# Swaps in a nanobody against a DUF305 domain-containing protein

The target was a DUF305 domain-containing protein from Geodermatophilaceae.

Target sequence: MILGDELRELPGPQHDGGPDTAADLRKMALHLETAAVLEMKARRTTDPAQVATLRRRAEQRRRQAARLRARLAASGAAVPGPVRSR

Starting nanobody, numbered sequentially rather than by an antibody scheme: EVQLVESGGGLVQPGGSLRLSCAASGFLSLFYAMSWVRQAPGKGLEWVATIVGLLGLTDYVDSVKGRFTISRDNAKKSLYLQMNSLRAEDTAVYYCAKGDLWRGPYAFVYRGQGTLVTVSS

This is the structural model for those sequences.
């Protein structure tokens, strides 16, 4: 459920980096979705060493997303984070 | 508040088909995965299928591959599970679940109340 409405909550282009902020959010999303793909592949893999490699690569992608999140937070942009459990 | 409402369950004979729907509201997150999970009587939750955010990539538990299809309609904020060639072992309460990609594609944060599917002769 990717919705254009979610993007309209982002800060406006001229106040906090505009297109660069939106581009960074898309890069974050791509890193996180790539990490998800690697985890999905790991689920289907039986060799424990290959599972460990896939999950390590997934973790690396999440770290890259976290670096982008930190950059945006330091610039004052609103940054989506993990959803709290209820 | 995030709300997920499942529908489309019922009683069906083996070999039959059902289409489950999940209506979602309150979602503002860009980074999501949506899943179907099920709970057979007296058993724990079993992951069934996942569809991932922007890429739209899908994955299924082996026991349903080729029989079940997960899909979505982003404009209607809806998730679907088409279930074909149903078997008695598919009998369960089916839940729609929303995850957070920061936690991985299987880390479910919200789920609905469920819809019962009974496959019986």
């Amino acid at each position: 459920m990717i919705l254009g409405d979610e993007l309209r909550e982002l800060p406006g282009p001229q106040h906090d980096g505009g297109p660069d902020t939106a581009a960074d959010l898309r890069k974050m999303a791509l890193h996180l979705e790539t990490a998800a793909v690697l985890e999905m592949k790991a689920r289907r893999t039986t060799d424990p060493a290959q599972v460990a490699t896939l999950r390590r690569r997934a973790e690396q992608r999440r770290r890259q997303a976290a670096r982008l999140r930190a950059r945006l937070a330091a610039s004052g942009a609103a940054v989506p984070g993990p959803v709290r459990s209820r | 508040e995030v709300q997920l409402v499942e529908s489309g369950g019922g009683l069906v004979q083996p070999g039959g088909s059902l289409r489950l729907s999940c209506a979602a509201s309150g979602f503002l997150s860009l980074f999501y995965a949506m899943s179907w999970v099920r709970q057979a009587p007296g058993k724990g939750l079993e992951w069934v299928a996942t569809i991932v955010g922007l890429l739209g990539l899908t994955d299924y538990v082996d026991s349903v591959k080729g029989r079940f299809t997960i899909s979505r309609d982003n404009a209607k904020k809806s998730l679907y599970l088409q279930m074909n060639s149903l078997r008695a072992e598919d009998t369960a309460v089916y839940y729609c679940a929303k995850g957070d990609l920061w936690r991985g594609p299987y880390a479910f944060v919200y789920r609905g109340q469920g819809t019962l599917v009974t496959v019986s002769s």

All structures and outcomes here were computed rather than measured, with binding predicted from the score a model gave each interface.

## D to N at position 59

In the nanobody's CDR2, D59 lay against target M40 and formed a salt bridge with target R44. The asparagine mutant scored below the start, which remained the working design.

The model could not place this mutant with confidence. Asparagine is about the size of aspartate but neutral, so losing the attraction to R44 was the likely cost.

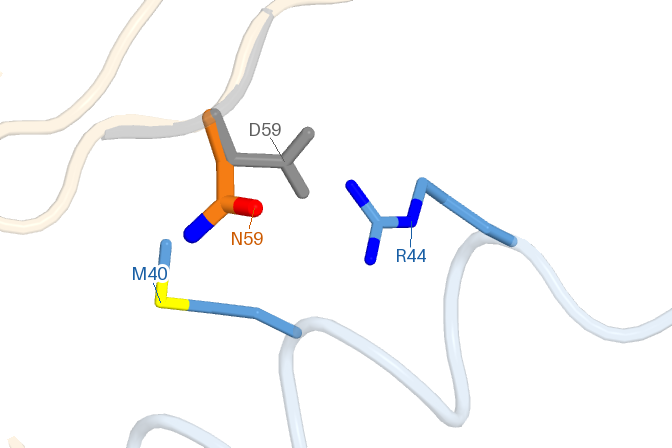
D to N at position 59, laid onto the earlier pose, with the old side chain gray, the new one orange and target M40 and R44 blue. In every panel, a dashed line is a polar contact in that particular model; the description keeps to bonds found in a majority of the models.

## L to I at position 28

L28 in CDR1 only grazed target E6. With isoleucine there, the mutant scored above the start and became the working design.

I28 made a similarly faint contact, now with target P80. Such marginal contacts did not explain the gain.

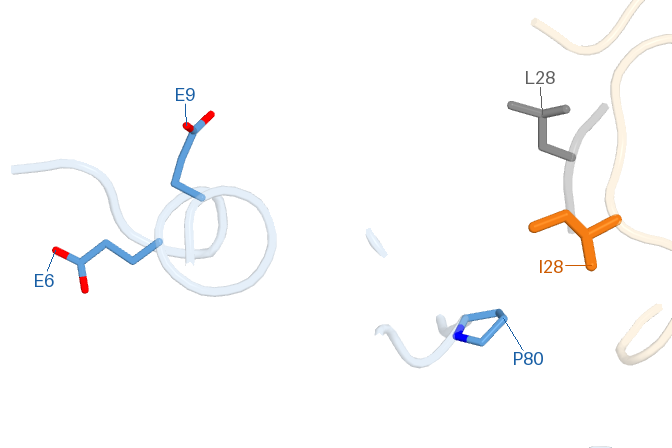
L to I at position 28, with target E6, E9 and P80.

## W to L at position 102 and P to Y at position 105

Both swaps fell in CDR3. W102 had nestled among target M28, L32, A65, A66, R69, G81 and P82, while P105 rested on target A36, E39 and M40. The double mutant was far inferior by the score, and neither swap was kept.

No reliable pose emerged. Leucine may have left much of the tryptophan's space empty, and tyrosine may have crowded the helix that proline had fitted against. This mutant could not separate the two effects.

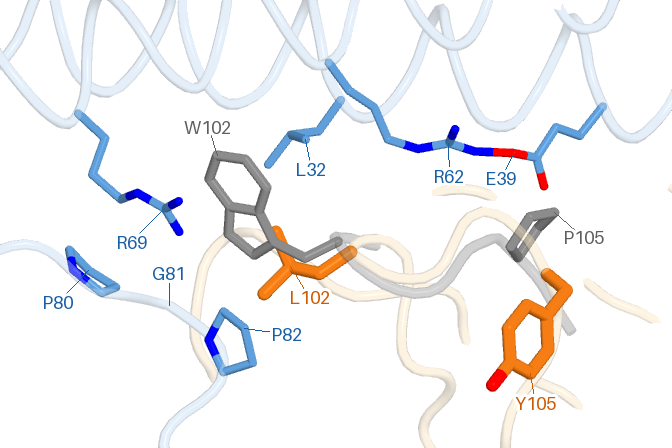
W to L at position 102 and P to Y at position 105, laid onto the earlier pose, with target residues including L32, E39, R69 and P82.

## Y to V at position 106

The ring of Y106, also in CDR3, leaned on target M40 and R43. Swapping it for valine put the mutant below the working design, so tyrosine stayed.

The mutant's placement was uncertain. A short, branched valine probably could not cover the long methionine and arginine side chains as an aromatic ring could.

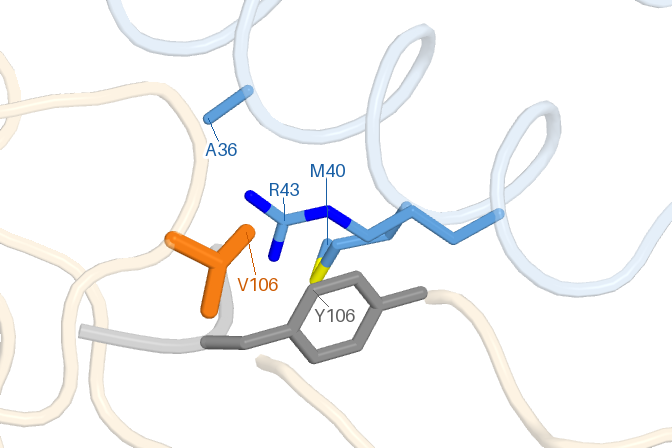
Y to V at position 106, with target A36, M40 and R43.

## P to H at position 105

This time P105, which touched target A36, E39 and M40, was changed alone. The histidine mutant scored far below the working design and was dropped.

The model found no dependable way to dock it. Proline is compact and restricts the backbone, so histidine may have both loosened CDR3 and added bulk where the target helix left little room.

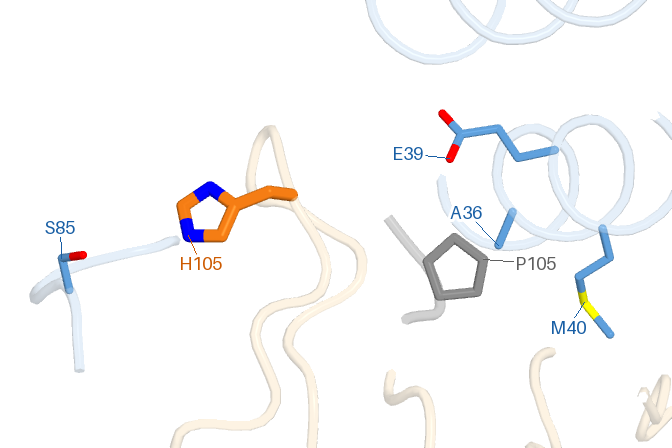
P to H at position 105, laid onto the earlier pose, with target A36, E39, M40 and S85.

## V to L at position 52 and V to D at position 109

V52 in CDR2 sat against target E33, A36 and M40, whereas V109 in CDR3 merely brushed target R86. This mutant was superior by the score, and both swaps were carried forward.

The nanobody shifted, leaving L52 against E33 and D109 without a consistent partner. Its T50 now reached target M40 and its L54 reached target A29, while L57 lost target V37, and D100 and W102 lost target P82. The longer leucine may have reseated CDR2 favorably, but neither swap could be credited alone.

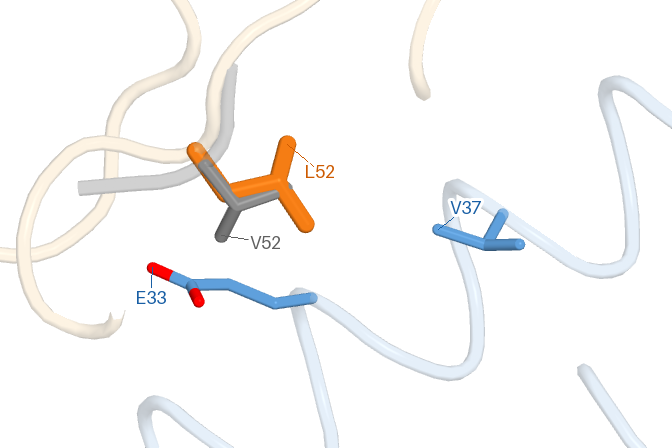
V to L at position 52, with the old binder laid onto the new pose beside target E33 and V37.

## L to H at position 52

Next, L52, which lay against target E33, became histidine. The score fell far below that of the working design, and leucine was retained.

There was no trustworthy pose to inspect. A rigid, polar ring was probably a poor substitute for an aliphatic side chain on this part of the helix.

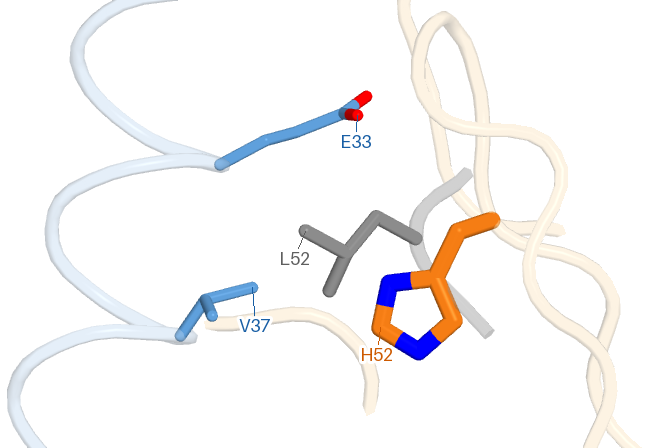
L to H at position 52, with target E33 and V37.

## L to Q at position 52

Glutamine was also tried in place of L52, next to target E33. By the score it was far inferior, and the working design stood.

Q52 still touched E33, but the pose moved. Nanobody I28 gained target L7, nanobody L30 lost it, and F31 traded target M28 and L32 for L7 and L25. Since flexible glutamine fared like histidine, polarity seemed a likelier problem than ring shape alone.

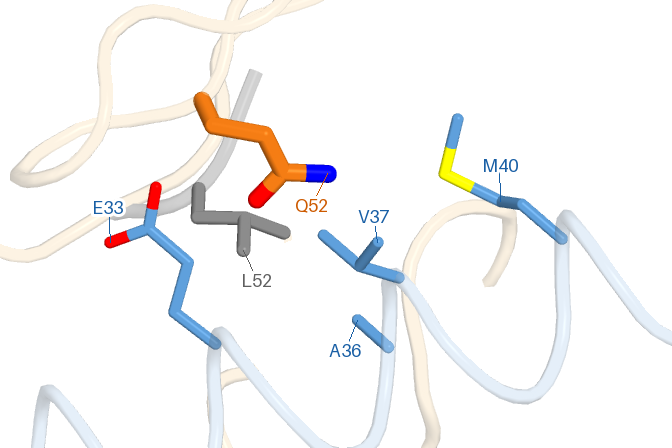
L to Q at position 52, with target E33, A36, V37 and M40.

## I to L at position 28 and L to I at position 57

Neither I28 in CDR1 nor L57 in CDR2 had a lasting target contact at this stage. The mutant carrying both swaps scored above the working design and replaced it.

The restored L28 just skimmed target P11, while I57 settled against target V37. That hydrophobic pairing was a plausible source of the gain, although the swap at 57 was not tested alone.

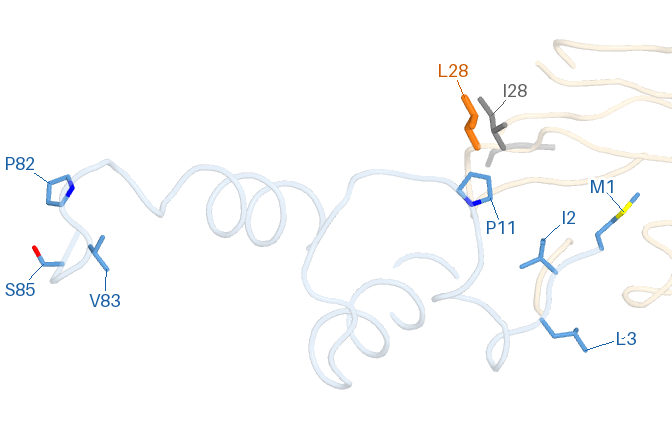
I to L at position 28, with target residues including M1, I2, L3 and P11.

## L to T at position 55 and Y to E at position 110

L55 in CDR2 touched target L30 and E33 and made a backbone hydrogen bond to E33. Y110 in CDR3 had no regular partner on the target. Together the swaps proved superior by the score and entered the working design.

T55 kept the backbone bond and added a side-chain hydrogen bond to E33, while E110 remained unengaged. A hydroxyl suits a neighboring carboxylate and may have outweighed the lost leucine packing, though the added charge at 110 could also have contributed.

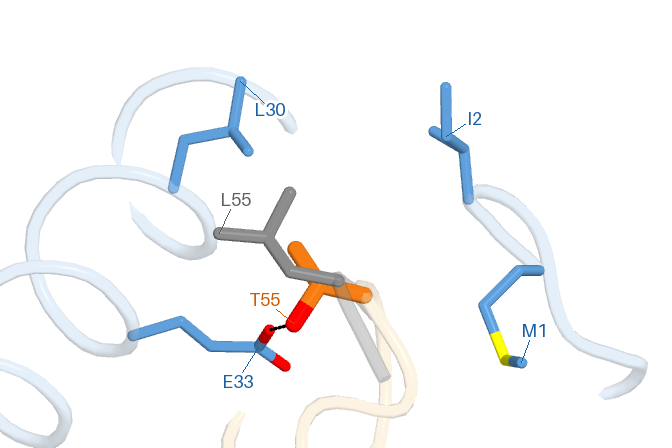
L to T at position 55, with target M1, I2, L30 and E33.

## S to F at position 29

S29 in CDR1 had only a glancing contact with target E6. Phenylalanine lifted the score above that of the working design and was kept.

F29 itself held no stable contact. Instead the pose shifted: nanobody Y32 met target P80, F31 left target M28 and L32, and Y106 left target M40. The benefit may have been indirect, through the shape of CDR1, but the contacts gave no clear explanation.

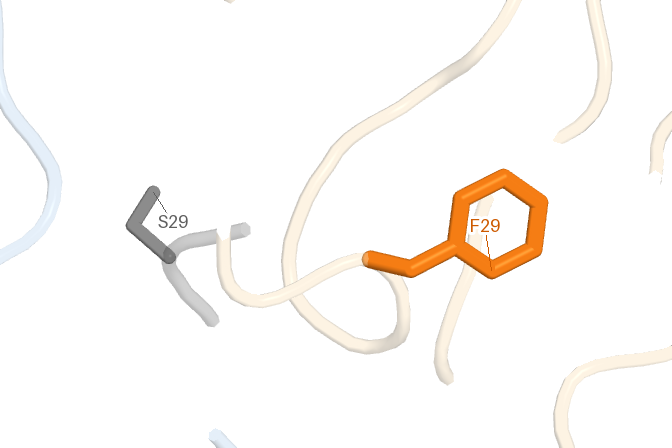
S to F at position 29, with the old binder laid onto the new pose and no target residue near enough to draw.

## L to F at position 30

The nanobody's L30, in CDR1, rested on target I2 and L3. Its phenylalanine mutant scored about level with the working design, which was left unchanged.

F30 made no persistent contact, but neighboring F31 regained target M28 and L32. The loss and the gain may have roughly cancelled.

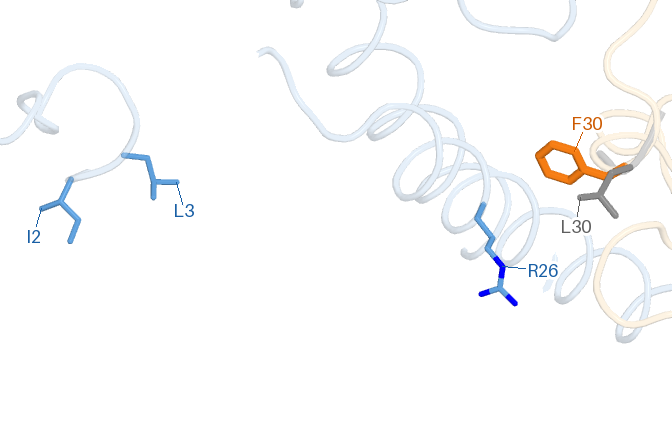
L to F at position 30, with target I2, L3 and R26.

## G to Q at position 53 and Y to S at position 106

G53 in CDR2 hydrogen-bonded through its backbone to target E33, and Y106 both lay along target R43 and hydrogen-bonded to it. The double mutant scored below the working design and was set aside.

Q53 preserved the backbone bond and added packing against E33. S106 lost hold of the target, and nanobody F31 lost target A29. Removing the tyrosine was the likelier cause, given the earlier valine result, but a cost from Q53 could not be excluded.

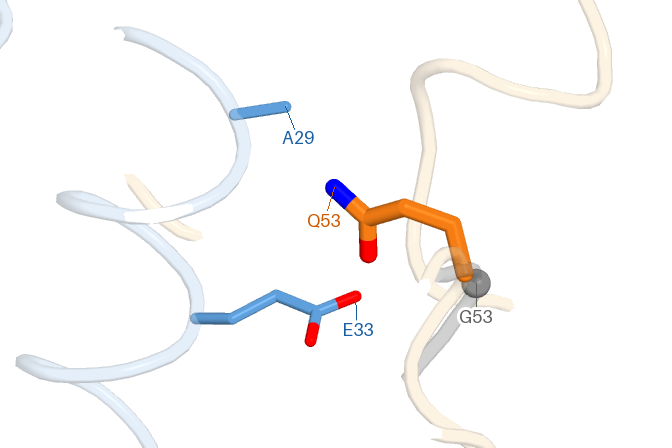
G to Q at position 53, with target A29 and E33.

## T to Y at position 50

T50 in CDR2 was only just in reach of target M40. The tyrosine mutant was inferior by the score, so threonine remained.

Y50 made fuller contact with M40, but nanobody L52 lost both A36 and M40 on the target. The large ring seemed to have gained its contact at the expense of a more useful neighbor.

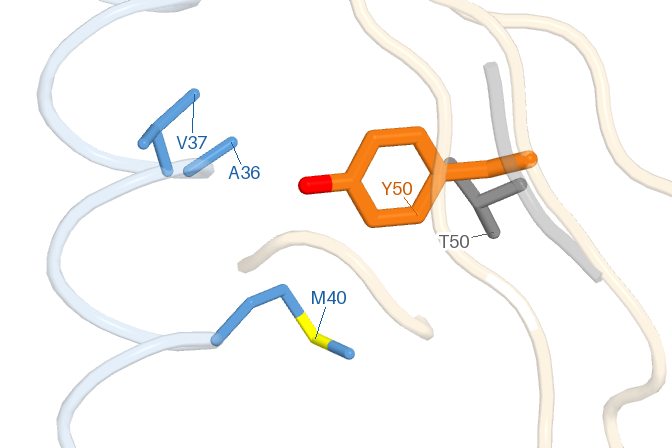
T to Y at position 50, with target A36, V37 and M40.

## P to L at position 105

P105, still seated on target A36, E39 and M40, was swapped for leucine. This mutant came in below the working design and was not adopted.

In a shifted pose, L105 touched M40 and made a backbone hydrogen bond to E39, while nanobody L101 took up the contact with A36. Even a hydrophobic replacement fell short, which suggested that proline's compact shape or backbone restraint mattered.

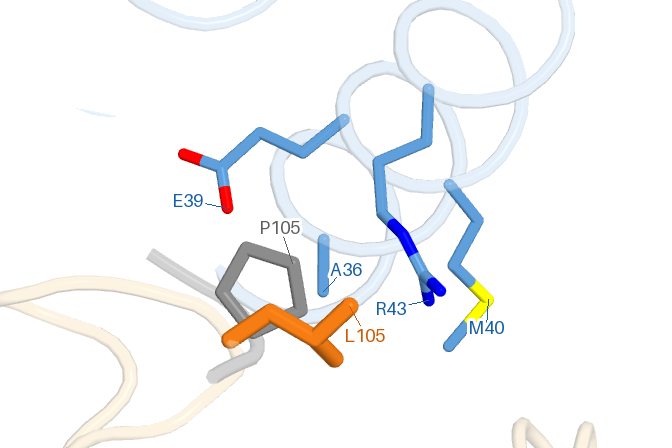
P to L at position 105, with target A36, E39, M40 and R43.

## L to I at position 28, in a different background

By now L28 lay against target P80. Swapping it for isoleucine again left the score essentially unchanged, and leucine was kept.

I28 had no sustained target contact, so touching P80 from here was probably worth little. The same swap had helped earlier, suggesting that its effect depended on the surrounding sequence and pose.

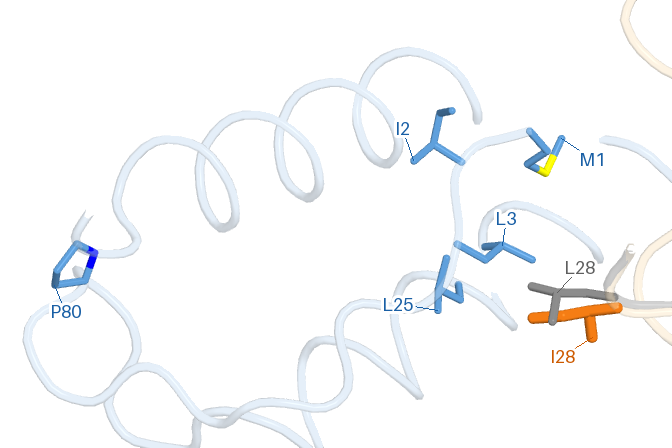
L to I at position 28, with target M1, I2, L3, L25 and P80.

## F to Y at position 31

F31 in CDR1 contacted target I2, L25 and A29. The tyrosine mutant scored on a par with the working design and did not replace it.

The pose moved, and Y31 kept L25 and A29 while exchanging I2 for target R26. Either aromatic ring apparently served this patch, which had room for a hydroxyl.

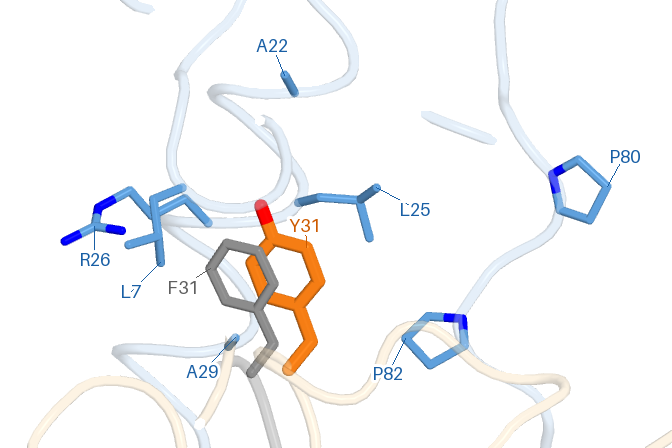
F to Y at position 31, with target residues including L25, R26 and A29.

## L to D at position 52

In the working design, L52 now spanned target E33, A36 and M40. With aspartate in its place, the mutant scored far lower and was discarded.

The model settled on no convincing pose. Aspartate would have removed hydrophobic surface and put a negative charge beside E33. Together with histidine and glutamine, it pointed to a need for a nonpolar side chain here.

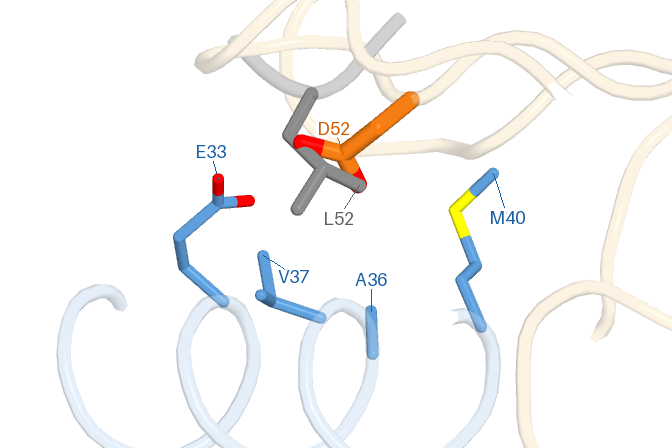
L to D at position 52, with target E33, A36, V37 and M40.

## I to V at position 57 and W to F at position 102

I57 touched target V37, and W102 sat among target M28, L32, A65, A66, R69 and P82. Shrinking both gave about the same score, so the working design stayed as it was.

V57 still reached V37, and F102 kept L32, A65, A66 and R69 while losing M28 and P82. A smaller aromatic ring seemed able to cover the core of this site, at least alongside valine at 57.

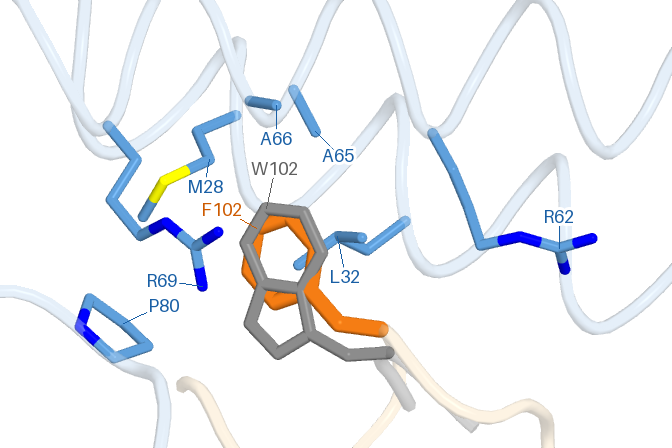
W to F at position 102, with target residues including M28, L32, A65, A66 and R69.

## The best design and what the predictions favor

The best design was the one reached with S to F at position 29, and it scored far above the start. It differed from the start by F29, L52, T55, I57, D109 and E110.

Final sequence: EVQLVESGGGLVQPGGSLRLSCAASGFLFLFYAMSWVRQAPGKGLEWVATILGLTGITDYVDSVKGRFTISRDNAKKSLYLQMNSLRAEDTAVYYCAKGDLWRGPYAFDERGQGTLVTVSS

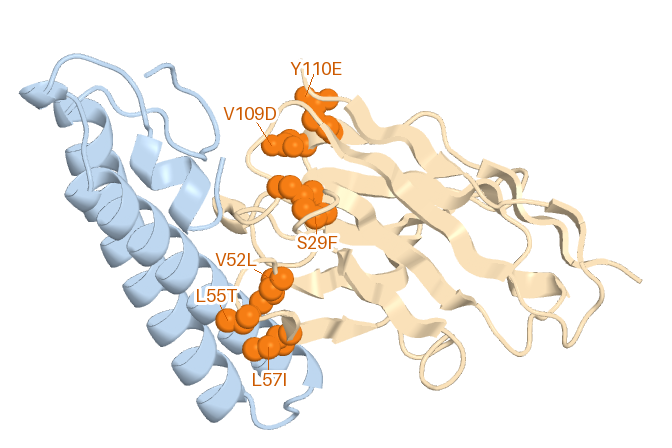
The whole final complex, with the target pale blue, the nanobody pale orange and the side chains that differ from the start as orange spheres.

The predictions favored a binder that covered the target helix from L25 to R44 with nonpolar side chains and gave its charged residues polar partners. In CDR2, that meant leucine at 52 against target E33, A36 and M40, leucine at 54 alongside, and a branched aliphatic residue at 57 against target V37. The backbones of G53, L54 and T55, plus the T55 hydroxyl, hydrogen-bonded to target E33, while an acidic residue at 59 paired with target R43 and R44.

In CDR3, the favored arrangement had L101 against target L32, an aromatic ring at 102 between target L32 and the helix carrying A65, A66 and R69, proline at 105, and tyrosine at 106 against target R43. CDR1 was more tolerant, accepting similar side chains at 28, 30 and 31, and its preferred F29 had no steady contact to explain it.

For predicted binding, the main things to avoid were polar or charged residues at 52 and replacements for proline at 105. Neutralizing 59, shortening 106 and adding a bulky ring at 50 were also disfavored.